An aspartate closed the target's sequence, a lone negative side chain just beyond a cluster of arginines. The target was a J domain-containing protein from Pseudomonadota, and the binder was an antibody Fv.

The target sequence: MLKWLLLLAIVYAAWRFLRPAPKRQRSPLAEARALLGVTHDADEAAIRAAHRRLISEIHPDRGGSPERARQANAARDTLLARLRRD

The starting design: VH: QVQLKQSGPGLVQPSQSLSITCTVSGFSLTDSFVHWVRQSPGKGLEWLGVITSKGRKYYNTPFTSRLSINKDNSKSQVFFKMNSLQSNDTAIYYCAREDIDNPKVLDYWGQGTLVTVSA VL: DILLTQSPVILSVSPGERVSFSCRASQSIGNNLHWYQQRTNGSPRLLIKYASTLQSGIPSRFSGSGSGTDFTLSINSVESEDIADYYCQQSNNNKITFGAGTKLELK

Every structure and binding outcome here was computed, and nothing was measured. H: and L: mark the antibody's heavy and light chains, each numbered sequentially, and unprefixed residues are the target's.

## Candidate 1

We began in CDR-H3, with H:aspartate 99 to leucine and H:aspartate 101 to valine. The first had no steady contact, while the second made a salt bridge with Arg33 and a backbone hydrogen bond with Leu29. Predicted affinity fell sharply, and the start remained our working design. No reliable pose emerged. The lost bridge was a plausible cause, though neither replacement was isolated.

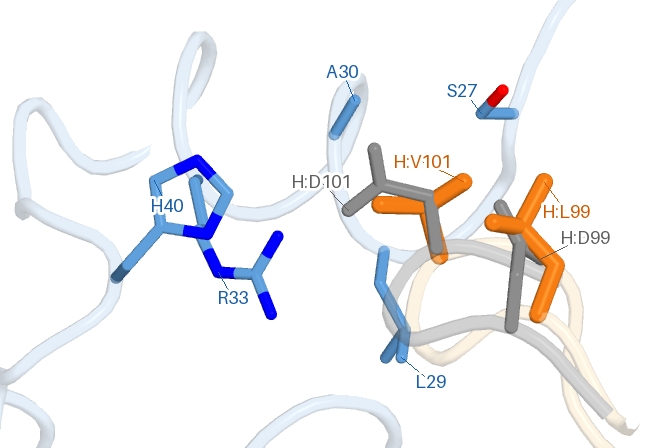
H:Leu99 and H:Val101 overlaid on the earlier pose near Leu29 and Arg33, with old side chains gray, new ones orange and target residues blue. Throughout, dashed lines are the polar contacts of just the one model drawn; a bond that most other predictions lack is treated as absent in the text.

## Candidate 2

In CDR-H2 came H:serine 53 to phenylalanine and H:arginine 56 to isoleucine. The serine's backbone had hydrogen-bonded to Asp86, and the arginine to Arg84's backbone. This variant was expected to fall far short of the working design. It could not be placed confidently, perhaps because greasy side chains suited this polar patch poorly.

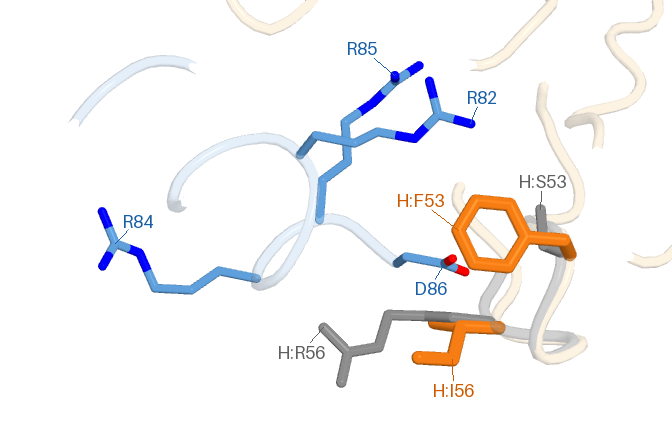
H:Phe53 and H:Ile56 overlaid on the earlier pose near Arg84 and Asp86.

## Candidate 3

H:threonine 52 to aspartate and H:serine 53 to glutamate changed two hydrogen-bond partners of Asp86. Modelled affinity worsened greatly. The pose became uncertain, probably because the new acids repelled Asp86.

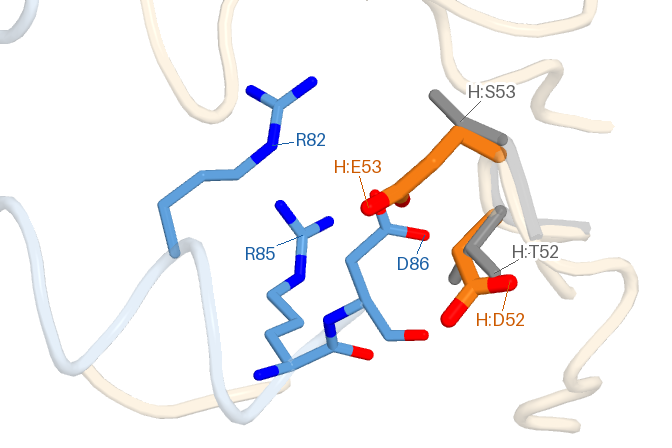
H:Asp52 and H:Glu53 overlaid on the earlier pose near Asp86.

## Candidate 4

H:threonine 52 to serine and H:arginine 56 to glycine trimmed residues touching Asp86 and Arg84, respectively. Computed affinity dropped steeply. No convincing complex formed, and lost contact or a looser loop may have contributed.

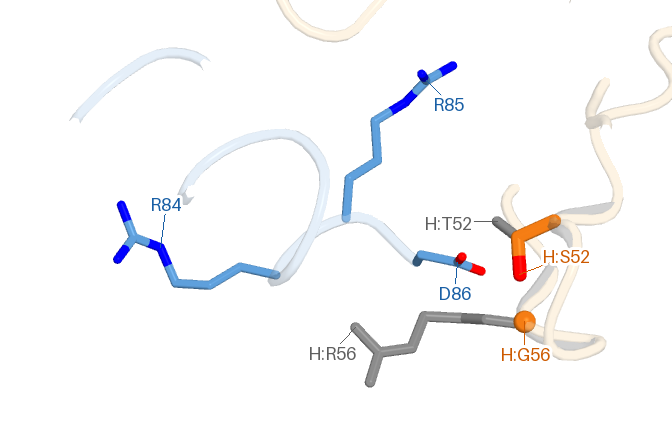
H:Ser52 and H:Gly56 overlaid on the earlier pose near Arg84 and Asp86.

## Candidate 5

H:asparagine 102 to aspartate altered a CDR-H3 residue that only grazed Ser27 and Pro28. The variant was expected to surpass the working design, and took its place. The aspartate hydrogen-bonded to Ser27, plausibly because a carboxylate accepts such bonds more strongly than an amide.

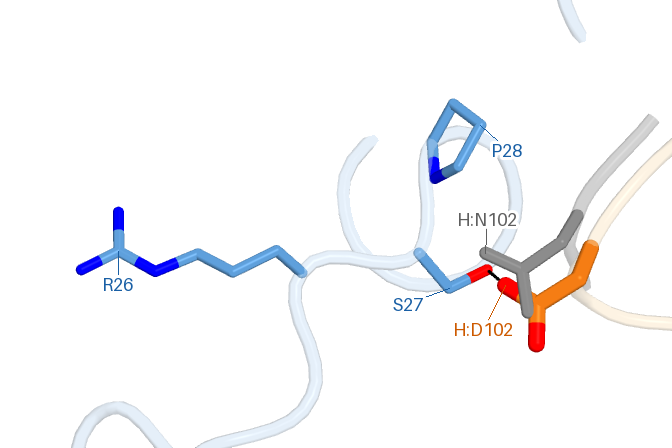
The replacement H:Asp102 beside Ser27 and Pro28.

## Candidate 6

H:phenylalanine 33 to threonine removed a CDR-H1 ring lying against Arg82, Arg85 and Asp86. Predicted binding worsened drastically. No dependable pose remained, suggesting that threonine was too small to support the target's tail.

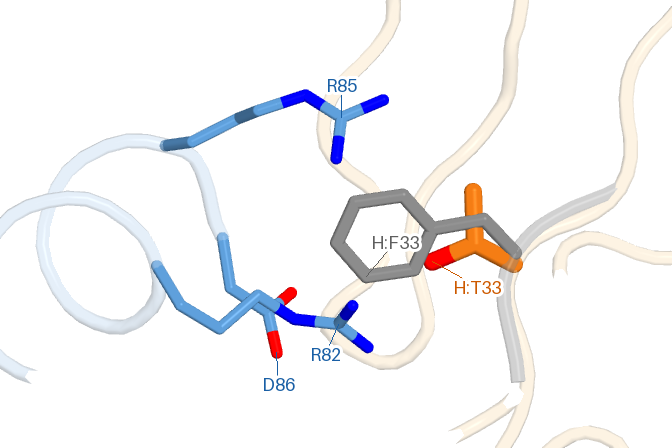
H:Thr33 overlaid on the earlier pose near Arg82, Arg85 and Asp86.

## Candidate 7

Next was H:tyrosine 58 to histidine, in CDR-H2. The tyrosine had rested against Arg85 and hydrogen-bonded to its backbone. Modelled affinity decreased. Histidine kept the bond but lost the packing, so its smaller ring probably covered too little.

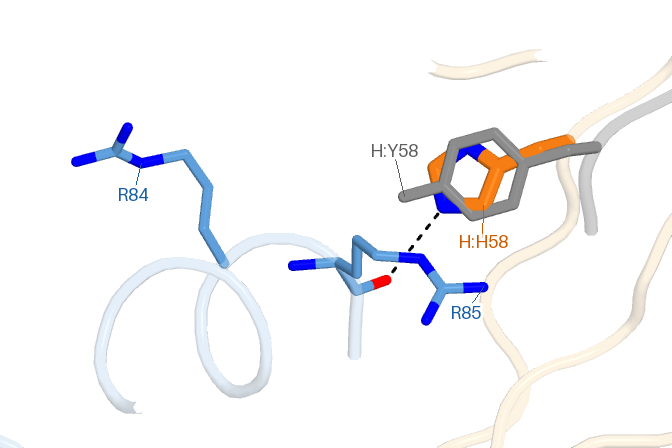
The replacement H:His58 beside Arg84 and Arg85.

## Candidate 8

H:aspartate 101 to glutamate lengthened a residue that now bridged to Arg33, touched Ala30 and bonded through its backbone to Ser27. The variant was expected to bind less well than the working design. Both polar contacts survived, but the Ala30 contact vanished. Apparently length mattered as well as charge.

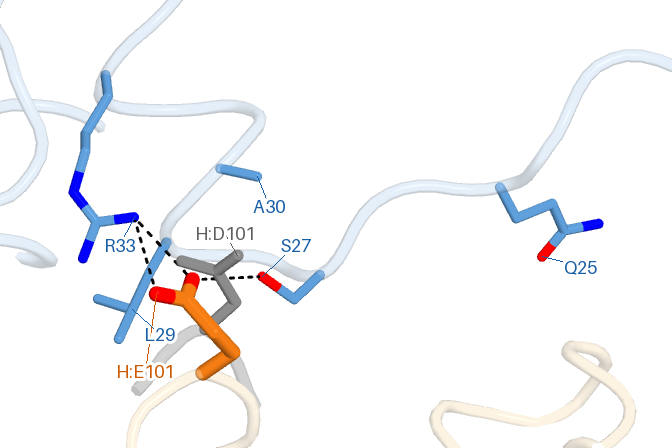
The replacement H:Glu101 beside Ser27, Ala30 and Arg33.

## Candidate 9

L:tyrosine 50 to tryptophan enlarged the CDR-L2 ring resting on Pro28. Predicted affinity improved, and we carried the replacement forward. Tryptophan still met Pro28, likely offering the proline a broader aromatic face. Elsewhere, H:Ile100 gained a backbone bond to Arg33 and H:Asp102 settled against Ser27, while H:Asp101 lost its bond to that serine.

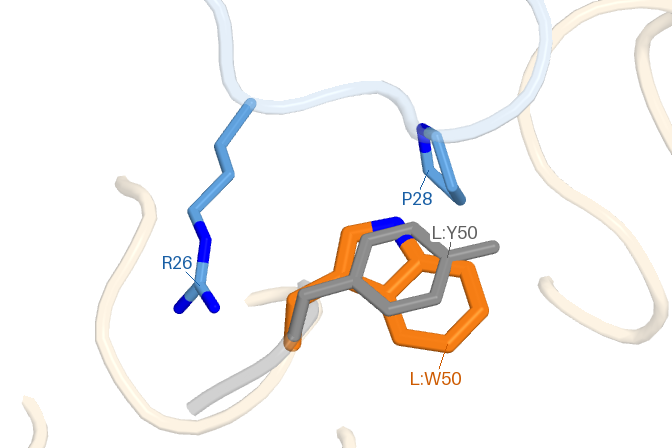
The replacement L:Trp50 beside Arg26 and Pro28.

## Candidate 10

H:isoleucine 100 to glutamate changed a CDR-H3 residue that touched His40 and bonded through its backbone to Arg33. Computed affinity was roughly maintained, so the working design stood. Glutamate kept only the His40 contact and found no salt bridge, which may explain why the charge bought nothing.

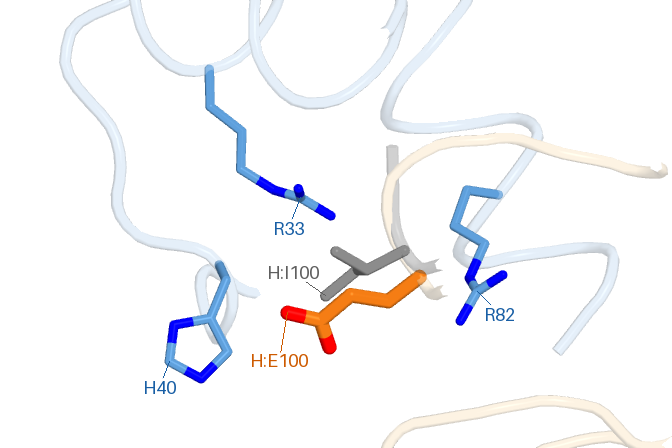
The replacement H:Glu100 near Arg33 and His40.

## Candidate 11

H:arginine 56 to glycine now came alone, removing the side chain bonded to Arg84's backbone. The variant was expected to trail the working design. Glycine made no lasting contact, suggesting that the arginine's reach was useful.

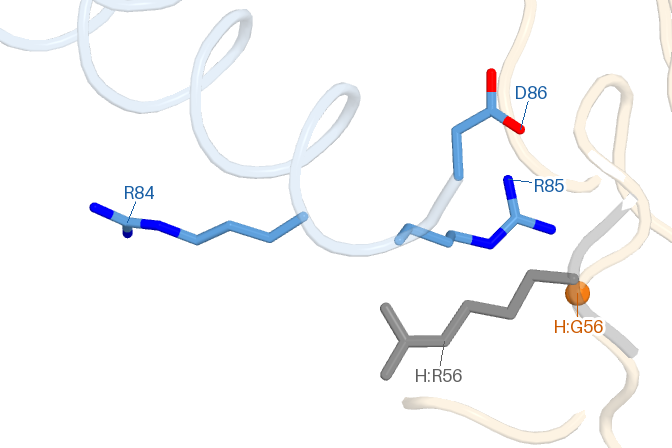
The replacement H:Gly56 near Arg84.

## Candidate 12

H:glutamate 98 to proline changed the CDR-H3 acid that paired with Arg82 and Arg85. Modelled affinity worsened severely. No trustworthy pose was found. Proline cannot form those salt bridges, and it may also have distorted the loop.

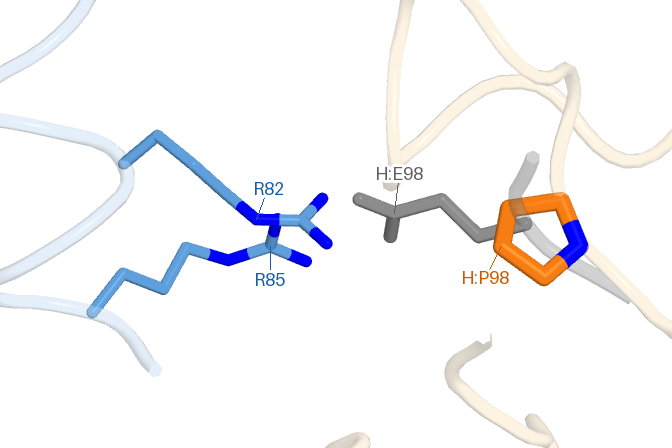
H:Pro98 overlaid on the earlier pose near Arg82 and Arg85.

## Candidate 13

H:threonine 52 to serine returned, with H:isoleucine 100 to tyrosine. The threonine had held Asp86, and the isoleucine Arg33 and His40. Predicted affinity decreased. Serine preserved the Asp86 contacts, while tyrosine kept His40 but traded Arg33 for Arg82. Neighbouring H:Asp101 lost Leu29 and Ala30, hinting at a shifted loop, though neither replacement could be blamed alone.

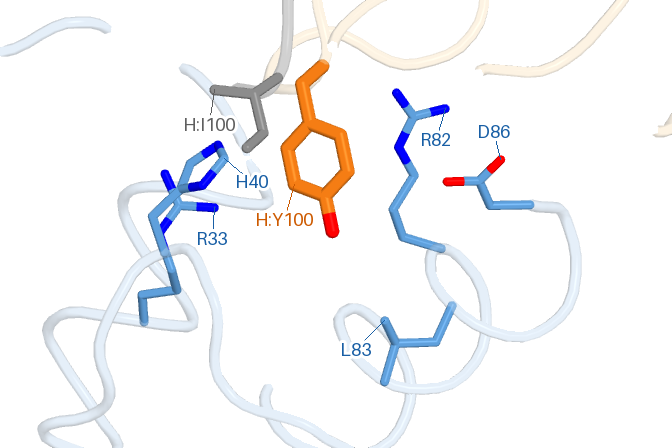
The replacement H:Tyr100 near Arg33, His40 and Arg82.

## Candidate 14

H:aspartate 99 to alanine came with H:proline 103 to asparagine, both in CDR-H3. The aspartate had brushed Arg82, and the proline had leaned on Leu29. The variant was expected to outperform the working design, and both replacements were kept. Alanine made no steady contact, while asparagine hydrogen-bonded to Arg82 and Arg85. H:Ile100 let go of Arg33 and His40, and L:Thr53 of Arg26. The new bonds may have outweighed those losses, but the replacements were never separated.

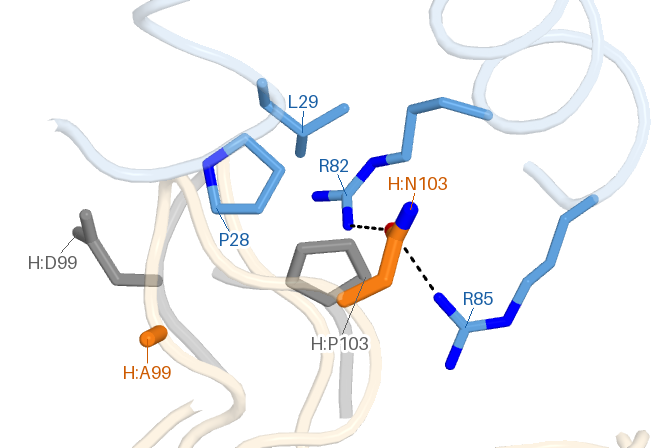
The replacements H:Ala99 and H:Asn103 near Leu29, Arg82 and Arg85.

## Candidate 15

H:phenylalanine 33 to tyrosine added a hydroxyl to the ring against Arg82, Arg85 and Asp86. Computed affinity held about level, so phenylalanine stayed. Tyrosine kept the packing and added hydrogen bonds to Asp86, which H:Arg56 now touched too. Perhaps those bonds merely repaid the cost of taking the hydroxyl out of water.

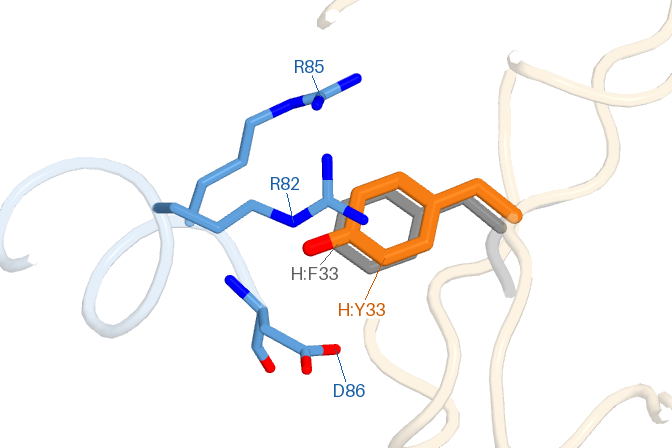
The replacement H:Tyr33 beside Arg82, Arg85 and Asp86.

## What the predictions favored

The best design was candidate 14, carrying H:Ala99, H:Asp102, H:Asn103 and L:Trp50. It was predicted to bind far better than the start, with moderate confidence in its interface.

Its sequence: VH: QVQLKQSGPGLVQPSQSLSITCTVSGFSLTDSFVHWVRQSPGKGLEWLGVITSKGRKYYNTPFTSRLSINKDNSKSQVFFKMNSLQSNDTAIYYCAREAIDDNKVLDYWGQGTLVTVSA VL: DILLTQSPVILSVSPGERVSFSCRASQSIGNNLHWYQQRTNGSPRLLIKWASTLQSGIPSRFSGSGSGTDFTLSINSVESEDIADYYCQQSNNNKITFGAGTKLELK

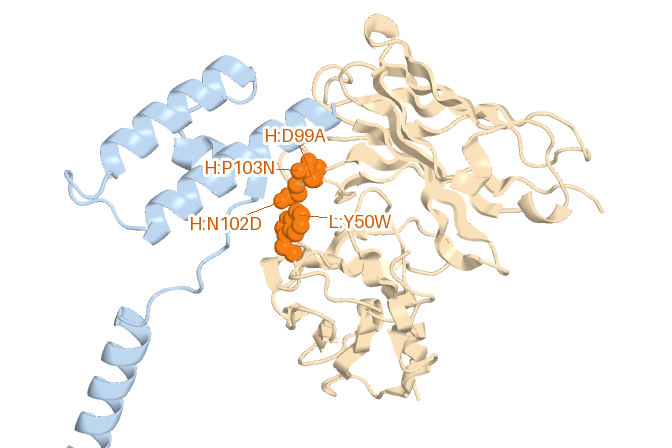
The final complex, with the target pale blue, the binder pale orange and side chains changed from the start as orange spheres.

So what did this target want? At its tail, the predictions favored an aromatic ring at H:33 and an acid at H:98 against Arg82 and Arg85, supported by asparagine at H:103 when paired with alanine at H:99. They favored small, neutral polar residues at H:52 and H:53 beside Asp86, with H:Arg56 and H:Tyr58 reaching the target's backbone.

Along the stretch from Ser27 to Arg33, they favored aspartates at H:101 and H:102, and a broad aromatic at L:50 over Pro28.

They disfavored paired acids or hydrophobic replacements in the loop holding Asp86, smaller side chains at H:33, H:56 or H:58, proline at H:98, and a longer acid at H:101.